Nanobody variants against a Bacillota mannose-6-phosphate isomerase

The target is a mannose-6-phosphate isomerase of the cupin superfamily, from Bacillota.

Target sequence: MYYNPYPCPHWGNPPLFPPDYWRPPLIDLKDYGADPFVVNIEEATLQNPNFRTALWTGKHLQLTLMSIEIGDDIGLEVHPDVDQFLRIEQGQGIVLMGDNKNNLYFQRRVSDNYAIFVPAGIWHNVINTGCTPLKLYSIYAPPEHPHGTIHRTKADAEKAKERKSY

Starting nanobody, numbered sequentially rather than by an antibody scheme: EVQLVESGGGLVQPGGSLTLSCAASGFTVSSYMMAWYRQAPGKKRELVAGILSDGDTIYMDSVKGRFTISRDNAKNSVYLQMNSLRAEDTAVYYCARYGAPDPPSTASSHWGQGTLVTVSS

All structures and effects on binding come from a structure prediction model, so they are plausible estimates rather than measurements.

(1) The first design changes the nanobody by M33E and R97S, and predicted binding is far weaker. In the parent sequence, M33 of CDR1 rests against target L96 and I127, while R97 of CDR3 hydrogen-bonds to target N102. The variant has no reliable placement on the target. A carboxylate beside two hydrophobic residues is a plausible cause, but the two changes are not separated.

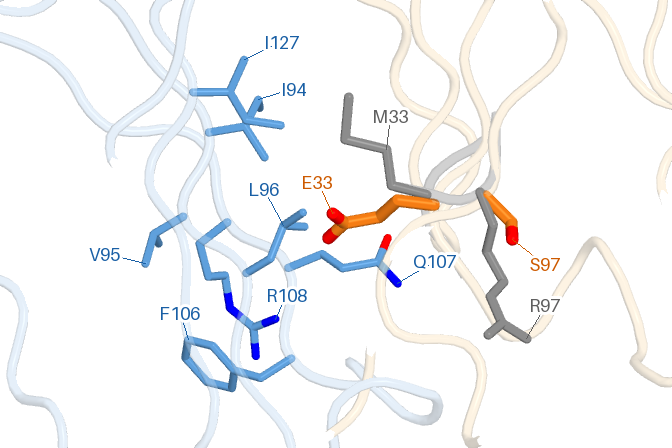
M33E and R97S, laid onto the parent's pose near target L96, Q107 and I127, with old side chains gray, new ones orange and target residues blue. Dashes in these pictures mark polar contacts in a single prediction; the text follows the consensus of the predictions, so the two can differ.

(2) With L52H and R97H, the nanobody is much less likely to bind, by the model. L52 of CDR2 originally touches target I94, and the variant's position is uncertain. Histidine is more polar than leucine and shorter than arginine, so it could disturb either that hydrophobic contact or the bond from R97 to target N102.

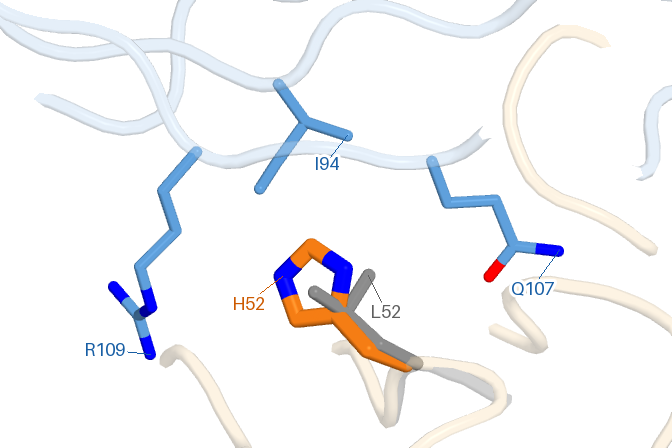
L52H, laid onto the parent's pose beside target I94, Q107 and R109.

(3) S109K, in CDR3, is predicted to boost binding greatly. Serine only grazes target N102, whereas lysine forms a salt bridge with target D73, which probably outweighs repulsion from nearby target K154. The pose also shifts: binder A100 and S108 gain hydrogen bonds to the backbones of target K101 and L76, respectively, while binder R97 loses its bond to target N102. S109K enters the parent sequence.

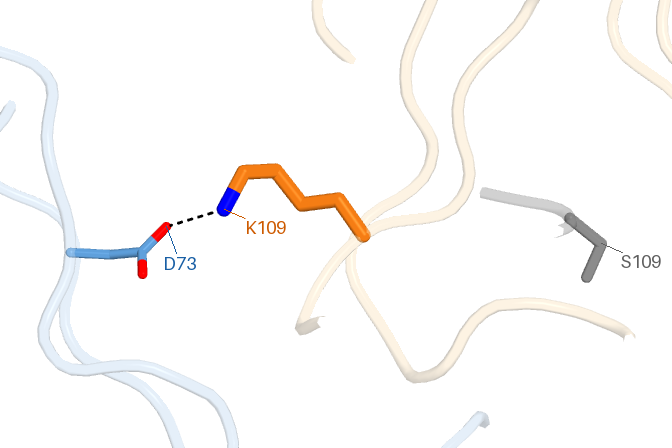
S109K and target D73, with the old binder laid onto the new pose.

(4) Combining S53Y and I58Y in CDR2 gives a design that is far inferior by the score. In the parent sequence, S53 hydrogen-bonds to target Q107 through both backbone and side chain, and I58 lies against target T129. No dependable pose emerges for the variant. Either tyrosine might crowd the interface or bury an unpaired hydroxyl.

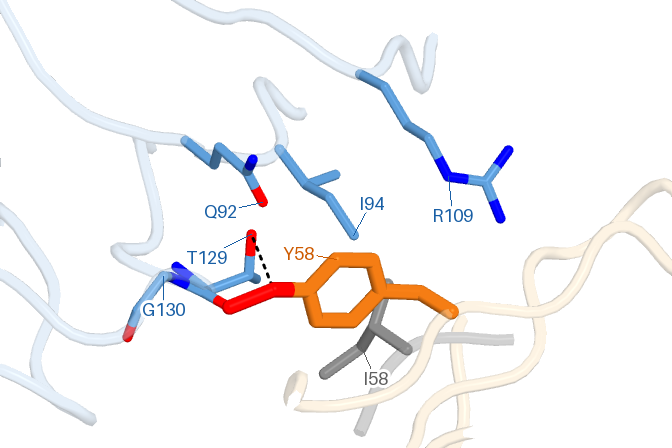
I58Y among target I94, R109 and T129.

(5) S53I is predicted to be harmless, with binding about unchanged. Isoleucine keeps the backbone hydrogen bond to target Q107 and replaces the side-chain bond with packing against the same residue. The serine hydroxyl therefore appears dispensable. The parent sequence keeps S53.

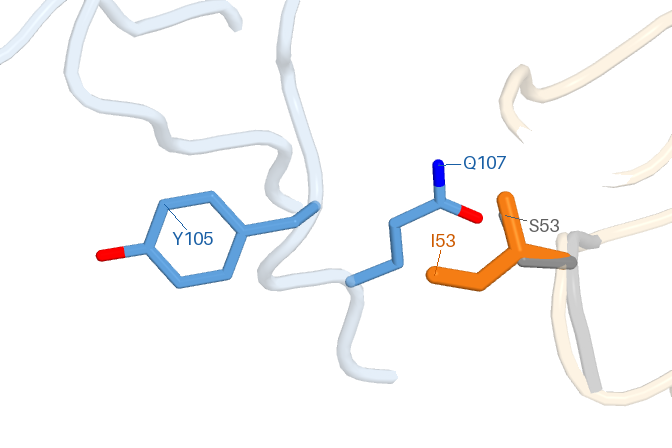
S53I beside target Y105 and Q107.

(6) I58E is predicted to diminish binding sharply. Isoleucine contacts target T129, but with glutamate the model cannot settle on a complex. The likely cost is stripping water from a charged group at a site that suits nonpolar packing.

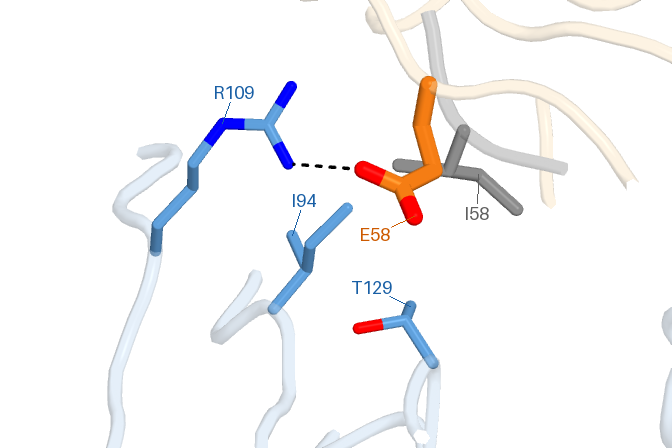
I58E with target I94, R109 and T129.

(7) The pair S53T and A100Y makes predicted binding much weaker. T53 loses both hydrogen bonds to target Q107, and binder M33 and L52 lose contact with target I94. In CDR3, Y100 retains alanine's backbone bond and packing with target K101. The losses cluster near position 53, although the bulky tyrosine could also displace the binder from a distance.

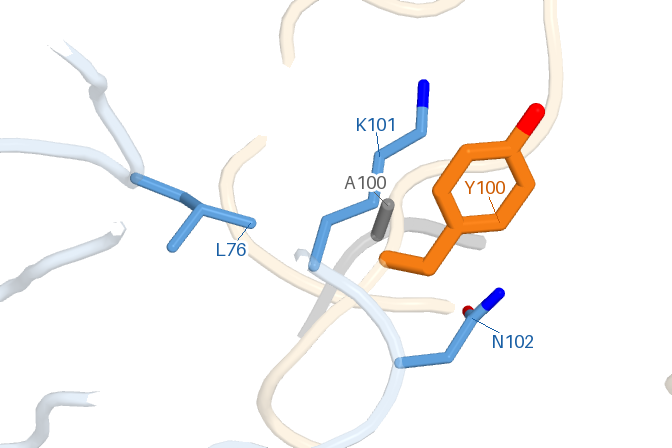
A100Y near target L76, K101 and N102.

(8) G99T, in CDR3, is predicted to be very harmful. Glycine only brushes target L76, K101 and L104. Threonine packs against target L104, but binder K44 loses its salt bridge to target E69, and binder M33 and L47 lose contact with target I94 and G71, respectively. The loop may need glycine's small size or backbone freedom.

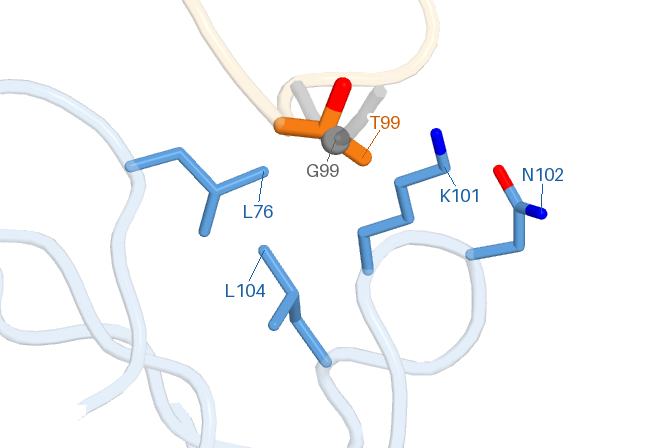
G99T with target L76, K101, N102 and L104.

(9) A design carrying S53I and I58F is superior by the score. F58 reaches target I94 as well as T129, while I53 lies against target Y105 and Q107 and keeps its backbone bond to the latter. Since S53I alone is neutral, the gain probably depends on the broader nonpolar face of phenylalanine, though the two may cooperate. Both changes join S109K in the parent sequence.

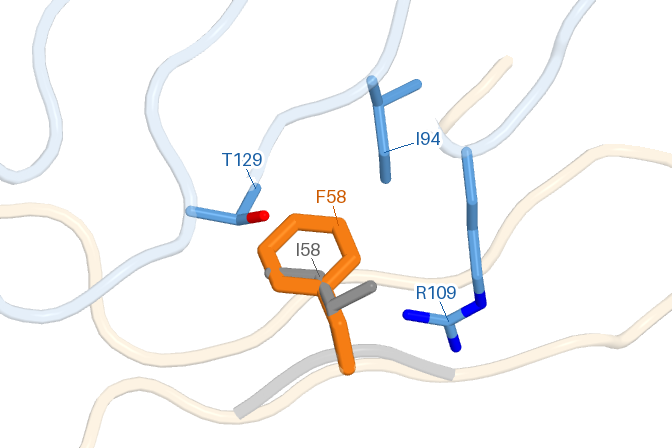
I58F with target I94, R109 and T129.

(10) Together, S31K and A100D leave the nanobody less likely to bind, by the model. Position 31 in CDR1 makes no consistent target contact before or after. D100 gives up alanine's backbone bond to target K101 and forms no salt bridge with it, and binder S108 loses its hold on target L76. This suggests a disturbed CDR3, although A100D is not tested alone.

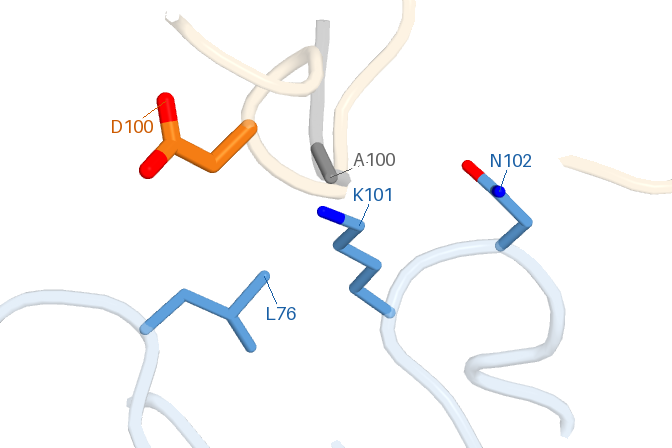
A100D near target L76, K101 and N102.

(11) Predicted binding is weaker with F58L. Leucine still touches target I94 and T129, but binder I53 loses contact with target Y105. The smaller side chain presumably covers this patch less fully than the ring, consistent with design 9.

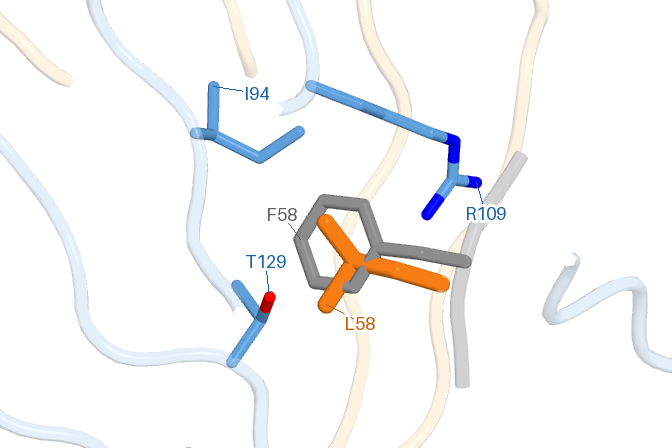
F58L with target I94, R109 and T129.

(12) L52T is predicted to diminish binding. Leucine sits against target I94 and Q107, both of which threonine scarcely reaches. A new contact between binder M33 and target Q107 apparently does not make up for the shorter, more polar side chain.

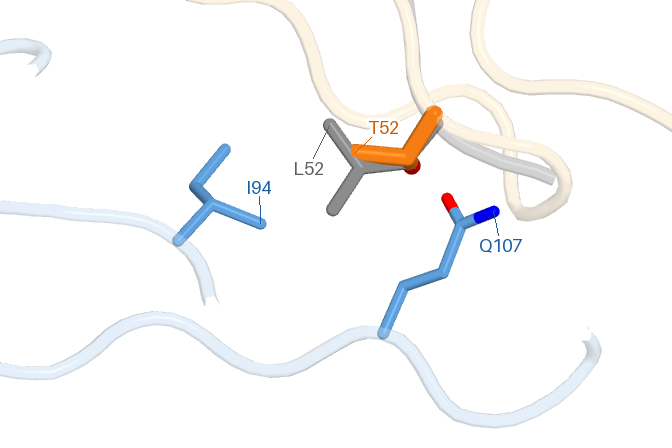
L52T beside target I94 and Q107.

(13) M33L is predicted to be helpful. Methionine contacts target L96 and I127, whereas leucine keeps only L96, so the contacts do not explain the gain. One possibility is that the less flexible leucine gives up less freedom on binding. The change is added to the parent sequence.

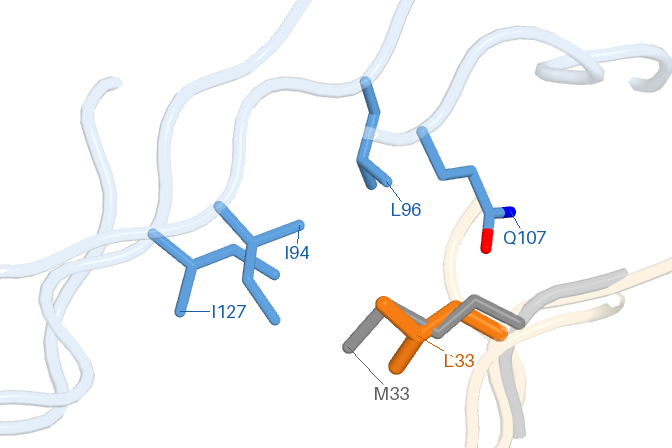
M33L among target I94, L96, Q107 and I127.

(14) G99T, applied to the updated parent sequence, is far inferior by the score. Like glycine, threonine makes only glancing contact with target L76 and K101, and neighboring binder A100 loses its backbone bond to K101. The lost contacts differ from those in design 8, but both results suggest that this loop accommodates a branched side chain poorly at position 99.

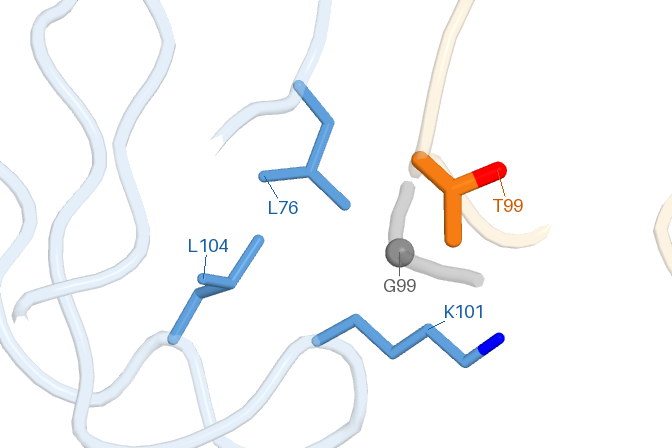
G99T with target L76, K101 and L104.

(15) With T57E and Y98M, predicted binding is far weaker. E57 in CDR2 preserves the backbone hydrogen bond to target R109. In CDR3, Y98 lies across target L96 and I127, whereas methionine only skims I127, and binder A100 and S108 lose their bonds to the target backbone. The ring may brace the loop, though T57E could share the responsibility.

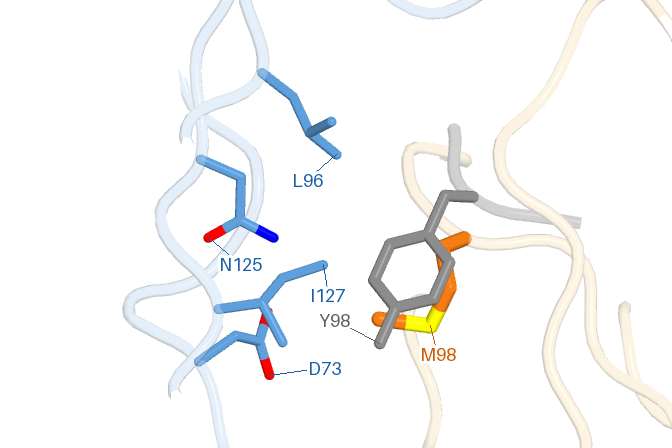
Y98M near target D73, L96, N125 and I127.

The best design overall is design 13, which carries M33L, S53I, I58F and S109K. Its predicted binding is far stronger than that of the starting nanobody, and its interface is modelled with confidence.

Final sequence: EVQLVESGGGLVQPGGSLTLSCAASGFTVSSYLMAWYRQAPGKKRELVAGILIDGDTFYMDSVKGRFTISRDNAKNSVYLQMNSLRAEDTAVYYCARYGAPDPPSTASKHWGQGTLVTVSS

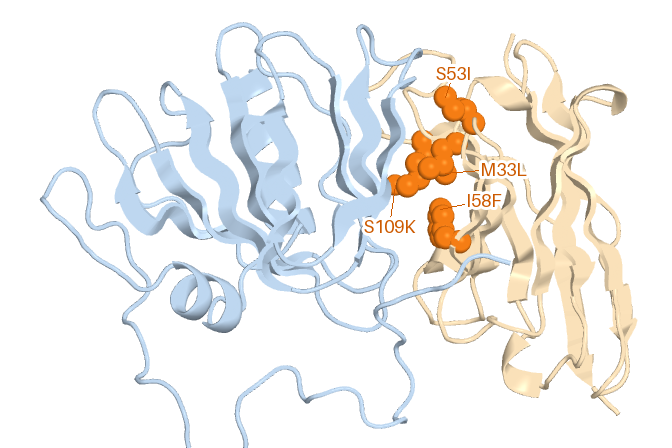
The whole final complex, with the target pale blue, the binder pale orange and the side chains that differ from the start as orange spheres.

The predictions favor a binder that covers the target's hydrophobic strand residues I94, L96 and I127, together with nearby T129. Leucine suits binder positions 33 and 52, phenylalanine suits 58, and tyrosine is best retained at 98. Position 53 accepts serine or isoleucine, both of which keep the backbone bond to target Q107.

Around this patch, the model favors complementary charges. The largest predicted gain comes from lysine at binder position 109, opposite target D73. Binder K44 and D56 also pair with target E69 and R109, respectively, although neither is varied. In CDR3, keeping G99 and A100 goes with hydrogen bonds to the target backbone at K101 and L76.

The predictions argue against glutamate at 58 and threonine at 99 most strongly, and also against leucine at 58 and threonine at 52. Glutamate at 33, histidine at 52, tyrosine at 53 or 58, threonine at 53, and replacements of binder R97, Y98 or A100 fare poorly in paired changes, so the case against each is less certain.